# A nanobody interface on austinoid biosynthesis cluster protein S

A protein surface that mixes hydrophobic and charged side chains poses two problems at once: a binder has to shield the greasy groups from water while leaving each polar group solvated or paired. The largely helical site considered here, on austinoid biosynthesis cluster protein S from Aspergillus, is such a surface. The binder is a 112-residue nanobody (VHH). All structures and effects on binding described below are computed predictions, not measurements.

Target sequence: MSIRERLLATVSRYIAAYNEFDPSAMKTVRTVSCLTHGIAPTCKFTQSVEEHTKHMMLSRGVFRSVNASIVDDGTTVVDEGSRKVVVKVKLRCETIVGPYENEAMFIMAMDEEGTLVDGIFQFLDTACFRQFQGRLEEAHVSRD

Starting nanobody: EVQLVESGGGLVQAGGSLRLSCVASGIDLRGNENAWYRQPPGNERDWVATIWFFVKLYADSVKGRFTVSRDNAKNTLYLQMNSLEPEDTATYYCWDENNKIWGQGTLVTVSS

Predicted starting complex, target first:
């Protein structure tokens, strides 16, 4: 298996685990030192594996299901030298306030063997996310 | 300048109630994961409660007695503490996970 094929296989495993929406599955596809970064200027964060796990547990109170898929539009980049893959991901989620969709660019860095994700940077559509935040806030106010 | 400032601590008798506040400036708490921690005298800082939107999680030791809430219009995180016990004595800190920022702390003392 070429380095390129190995890196793309690791991305596919990460997306599959992402869609299981389960902290145990996500731990199997990342190194223990993996950091997850939100890099959109109005939605920045950095999370260790443990911090990401806590966030996933909280988010299960809002998200019922998650479906991430790679967008096949010619924008995928594989850099074998740095072991990085850039993919565009379409997110389709069922939530307690109805459907939520977004798109994001994922920059994924792999470990030395190219079999585990060692770092991930996410840039999503913050306008979509802020609209979704508003729907959650409105639902909370209506219940009170 | 980014700050989280706690208030509302003080001395209270066992069985009593207190409400802690944490006012944020320089950051917007809306949509963030916020938490309360406490540090009992001579001990490590322990997690108490977390809020993200209206989703709330609590440490087993405070479930049913403490309530975390947030007022986005006032950019303020709250902790309502009821049925206080002497072991709740601690310095209470608010935390913003997204920006990795601690407050300065507010002391709660529960007398028997």

Numbering runs sequentially along each chain and follows no antibody scheme. Mutations are always in the binder, and each mutant is built on and compared with the baseline, the best design up to that point.

## The CDR2 aromatics and their surroundings

The F54→W mutant is expected to bind the target less tightly than the baseline. In CDR2, F54 rests against target I96 and H140. With tryptophan there, the model cannot place the binder reliably, so the new contacts are unknown. The larger indole ring may not fit the space available.

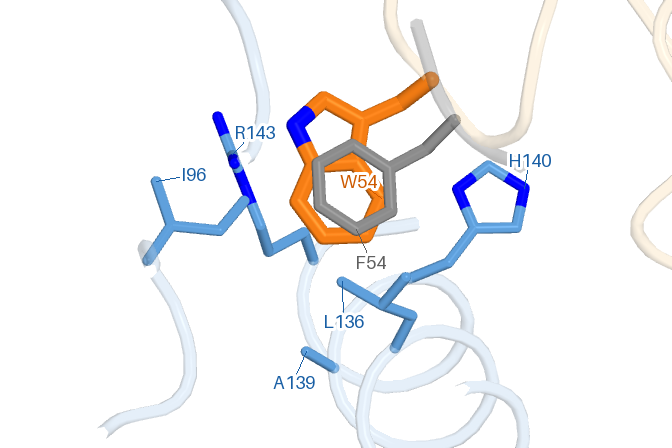
F54→W beside target I96, L136 and H140, with the old side chain in gray, the new one in orange and target residues in blue. Each close-up shows one of several predicted models, with close polar atoms joined by dashes; some don't hold up in repeat predictions, and the text doesn't count them.

With T50→Y/F53→I in the binder, predicted affinity falls sharply. In the baseline, T50 touches target L58, while F53 lies on the helix carrying target Q133 and L136. The mutant has no dependable binding mode. Crowding by the bulky tyrosine is one possible cause and a poor fit of the β-branched isoleucine another, but the two cannot be separated.

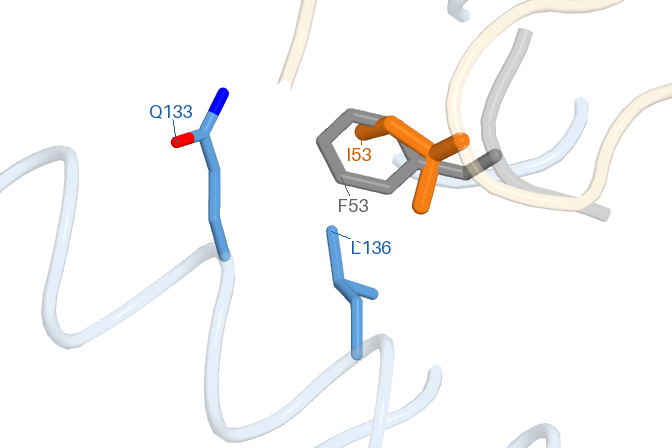
F53→I, shown with target Q133 and L136.

In terms of modelled binding, W52→R is a step backward. W52 of CDR2 spreads across target H55, L58, S59 and V62, which line one helical face. Arginine replaces a broad, rigid ring with a flexible, charged chain that probably covers this face poorly, although the mutant complex is too uncertain to show it.

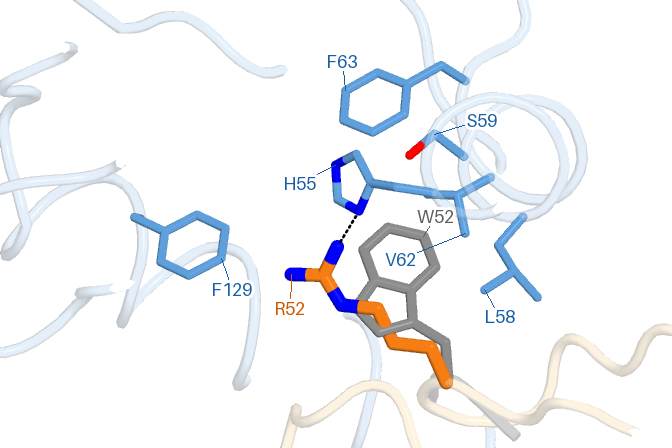
W52→R among target H55, L58, S59, V62, F63 and F129.

Predicted binding after N98→W is about the same. Over in CDR3, N98 only grazes target K44 and F45, whereas the tryptophan settles against F45. The added aromatic contact brings no clear benefit, and the baseline keeps its asparagine.

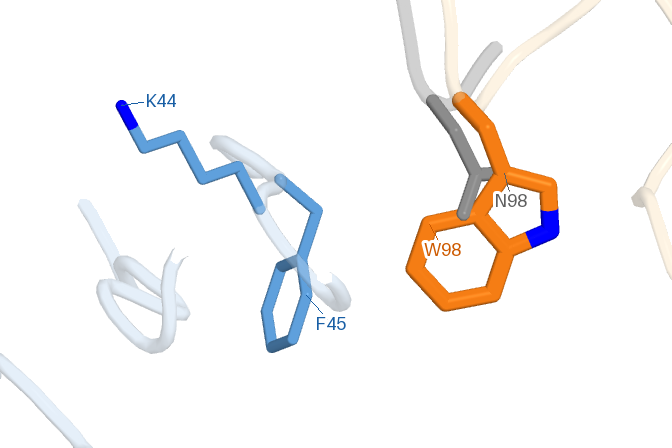
N98→W next to target K44 and F45.

The model says W52→N/F53→T greatly weakens the interface. Together the two original rings span the target helices bearing L58 and Q133. Small polar replacements would give up much of that hydrophobic coverage, which may be why no convincing complex emerges.

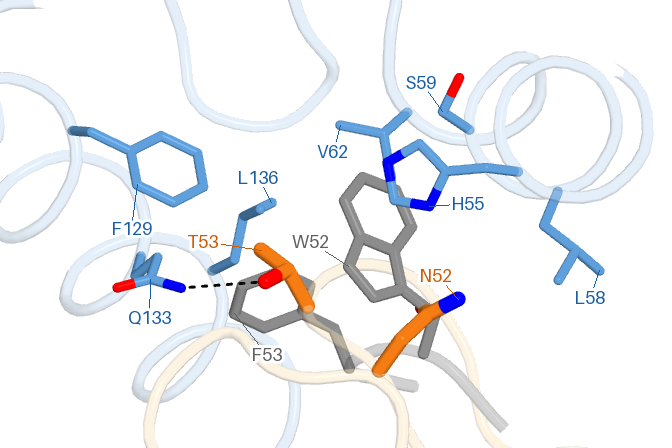
W52→N/F53→T, with target H55, L58, V62, Q133 and L136.

Modelling suggests that with F53→G/N98→D the binder loses much of its affinity. Glycine removes the side chain that meets target Q133 and L136 and may loosen CDR2, while aspartate adds a negative charge at a position near target K44 and F45. The mutant's placement is uncertain, and either mutation could contribute.

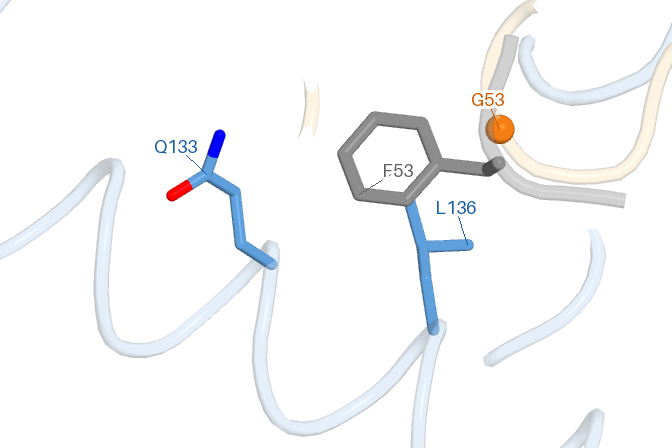
F53→G near target Q133 and L136, with the mutant laid onto the baseline pose.

The W52→Y/V55→L mutant is predicted to bind more weakly than the baseline. Both mutations are conservative: position 52 stays aromatic, and position 55, where valine contacts target L58 and G61, stays aliphatic. Even so, the model finds no secure docking. Shape may matter as well as chemical class, since tyrosine is smaller than tryptophan and leucine needs more room than valine.

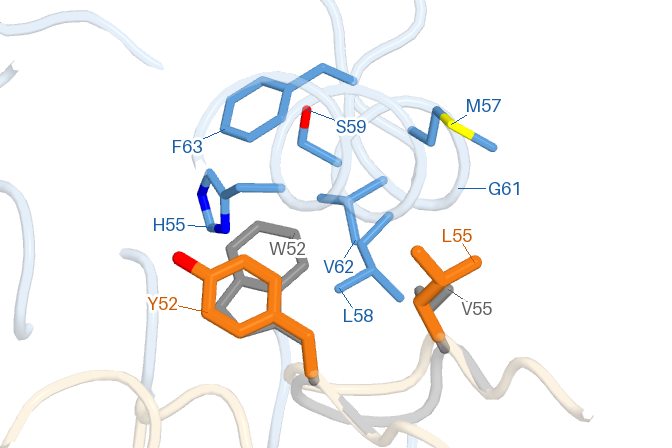
W52→Y/V55→L laid onto the baseline pose, with target H55, L58, S59, G61 and V62.

## CDR1 and the target helices

When R30→N/W52→I goes into the binder, computed affinity drops steeply. R30 of CDR1 lies against target E137, and asparagine is both shorter and uncharged. Isoleucine keeps position 52 hydrophobic but lacks the flat ring that covers the target from H55 to V62. No reliable structure is available to tell which change matters more.

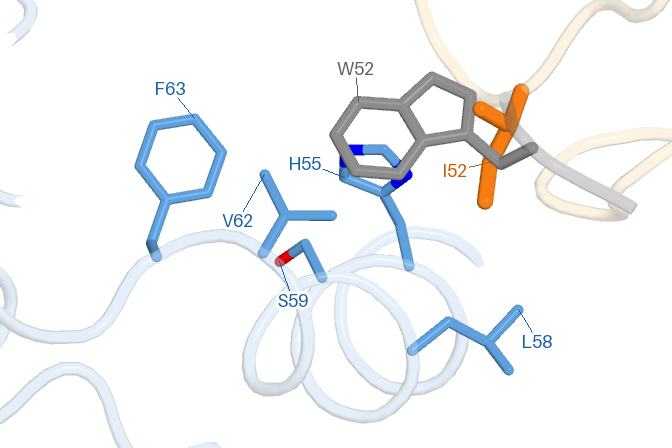
W52→I, shown with target H55, L58, S59, V62 and F63.

For predicted binding, G31→S is neither a gain nor a loss. G31 in CDR1 just brushes target Q133. The serine contacts target F129, and the neighbouring binder residue R30 picks up a contact with Q133. There seems to be room for a small side chain but little reward for it, so the glycine stays.

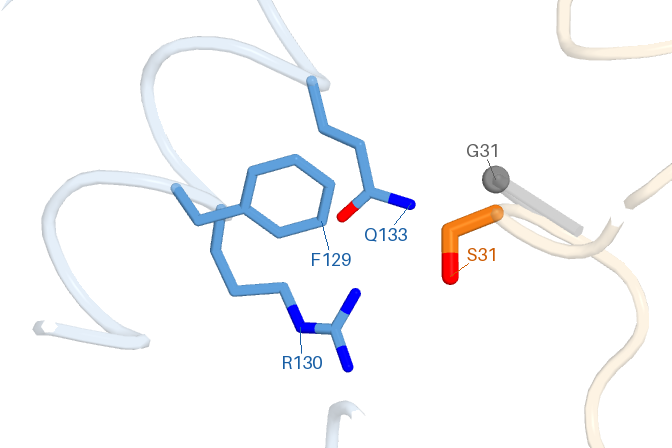
G31→S beside target F129, R130 and Q133.

Binding after E33→D/T50→V is much reduced in the prediction. E33 of CDR1 hydrogen-bonds to target H55, and both E33 and T50 lean on target L58. Aspartate keeps the charge but is one methylene shorter and may fail to reach the histidine, while valine replaces the threonine hydroxyl with a methyl. Both explanations are conjecture, because the mutant cannot be placed with confidence.

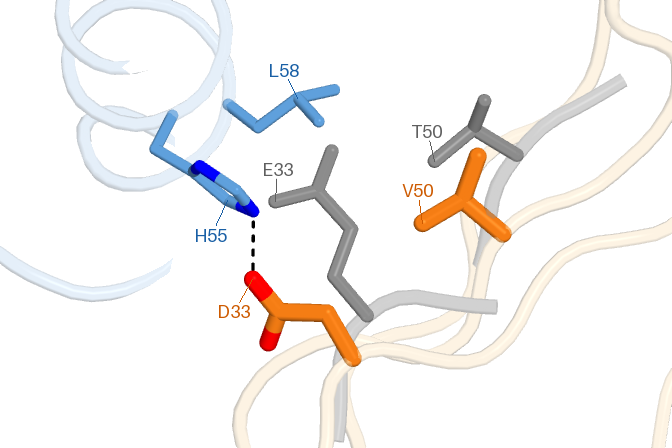
E33→D/T50→V, with target H55 and L58.

## CDR2 packing and the polar contacts around it

According to the model, V55→A/E97→Q strengthens the interface, and this mutant becomes the baseline. In CDR3, E97 holds a negative charge close to target E51. Glutamine, nearly the same size but neutral, stays against E51 and hydrogen-bonds both to it and to the backbone of target T46. In CDR2, A55 keeps the valine's contact with target L58 and lets go of G61.

Trading repulsion for hydrogen bonds is the likelier source of the gain, since an amide can donate hydrogen bonds and a carboxylate cannot. Neither mutation is tested alone, however.

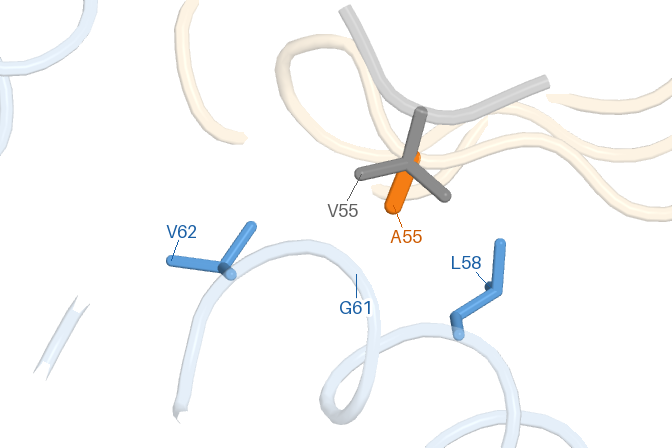
V55→A near target L58, G61 and V62.

Modelling indicates that with F53→L/F54→V the binder gains a great deal of affinity. In the current baseline, F53 contacts target F129, Q133 and L136. Leucine keeps these and also reaches target V62. At position 54, valine retains target L136 and H140 but loses I96. Elsewhere, binder R30 parts from target E137, binder T50 parts from target L58, and Q97 loses its hydrogen bond to the target T46 backbone.

The contacts alone do not explain so large a gain. The smaller side chains may let CDR2 seat more comfortably between the helices. Both mutations are carried into the new baseline.

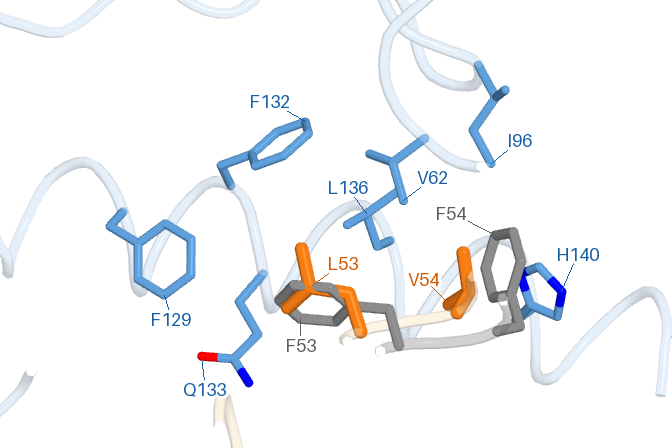
F53→L/F54→V among target V62, I96, F129, Q133, L136 and H140.

The G31→Q/W52→N mutant is expected to bind far less tightly than this baseline. W52 now covers target H55, L58, S59, F63 and F129, whereas G31 only skims target R130 and Q133. The mutant yields no trustworthy complex. Loss of the indole is a plausible cause, in line with the other replacements of W52, though glutamine may also be too large for position 31.

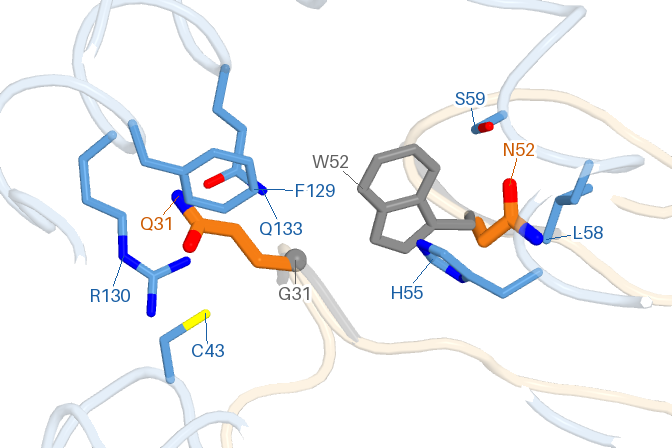
G31→Q/W52→N laid onto the baseline pose, with target H55, L58, S59, F129, R130 and Q133.

With L53→F/N98→S in the binder, predicted affinity falls a long way. The restored phenylalanine touches target Q133 and L136 but misses V62 and F129, which leucine reaches. In the baseline, N98 hydrogen-bonds to the backbone of target K44 and rests on F45, while the shorter serine scarcely meets either.

Other contacts shift too: binder V54 leaves target L136, binder T50 returns to target L58, and binder R30 moves from target R130 and Q133 back to E137. This partial return to the earlier arrangement suggests that position 53 influences how the nanobody sits, but the weakened CDR3 contact could also account for the loss.

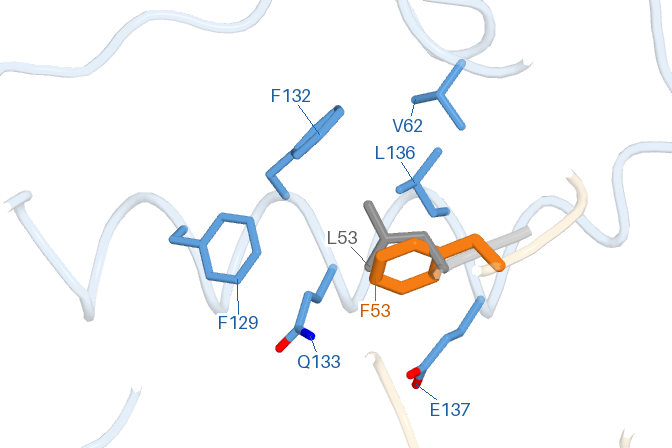
L53→F, shown with target V62, F129, Q133, L136 and E137.

In terms of computed binding, E33→S/L53→S is a large step backward. Serine is probably too short to reproduce the hydrogen bond from E33 to target H55, and too small and polar to stand in for L53 among target V62, F129 and L136. The model gives no clear binding mode, and the share due to each mutation is unknown.

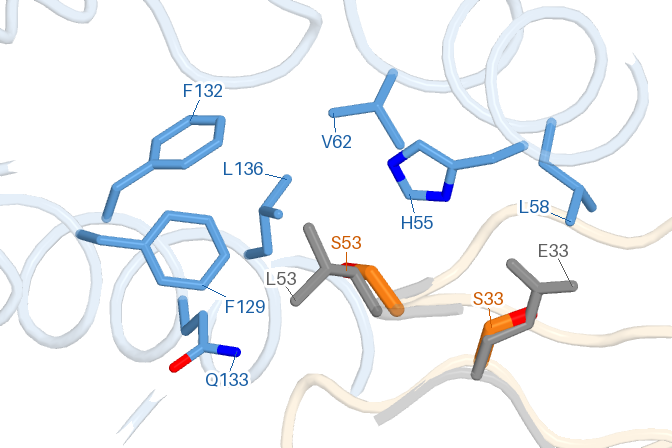
E33→S/L53→S, with target H55, L58, V62, F129, Q133 and L136.

Predicted binding after L57→D is improved, and the mutation is kept. L57 in CDR2 lies against target M57 and L58, whereas the aspartate makes only glancing contact with L58. Reduced contact does not itself explain the gain. The position may be exposed enough to prefer a polar group, or the negative charge may suit nearby target K54, although no salt bridge between them is seen.

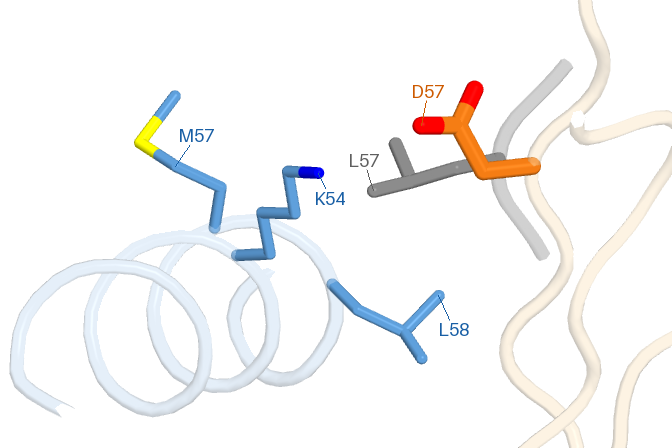
L57→D beside target K54, M57 and L58.

## The assembled interface

The best design overall carries F53→L/F54→V/V55→A/L57→D/E97→Q. It is predicted to bind far better than the starting nanobody, and its interface is modelled with confidence.

Final sequence: EVQLVESGGGLVQAGGSLRLSCVASGIDLRGNENAWYRQPPGNERDWVATIWLVAKDYADSVKGRFTVSRDNAKNTLYLQMNSLEPEDTATYYCWDQNNKIWGQGTLVTVSS

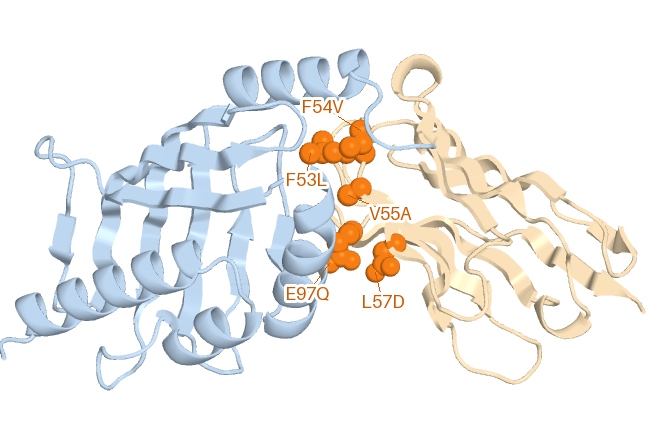
The whole final complex, with the target in pale blue, the binder in pale orange and the side chains that differ from the start as orange spheres.

The predictions favor a hydrophobic centre made of one large ring and compact aliphatic neighbours. Binder W52 covers target H55, L58, S59, V62, F63 and F129, and L53 links target V62 to F129, Q133 and L136. Beside them, binder V54 meets target L136 and A55 meets target L58 and G61. At binder position 57, aspartate is preferred to leucine.

Around this centre, the favored design pairs its polar groups. Binder E33 hydrogen-bonds to target H55. Target E51 takes a hydrogen bond from neutral Q97 and a salt bridge from K100, while binder N98 and K100 hold the target backbone at K44 and T46, respectively. Target E137 forms a salt bridge with binder R30 and a hydrogen bond with framework N72, and target D144 pairs with binder K56. R30 also makes a backbone hydrogen bond to target R130, despite their like charges. The roles of K56, N72 and K100 rest on the modelled structure alone, as no mutant tests them.

The predictions therefore favor keeping tryptophan at 52 and glutamate at 33, with leucine at 53, small hydrophobic residues at 54 and 55, and a hydrogen-bond donor or positive charge facing target E51. They argue against replacing W52 or enlarging position 54 and, on the evidence of paired mutations, against glycine or small polar residues at 53 and an acid at 97. Extra contact at binder positions 31 or 98 is not enough by itself to improve predicted binding.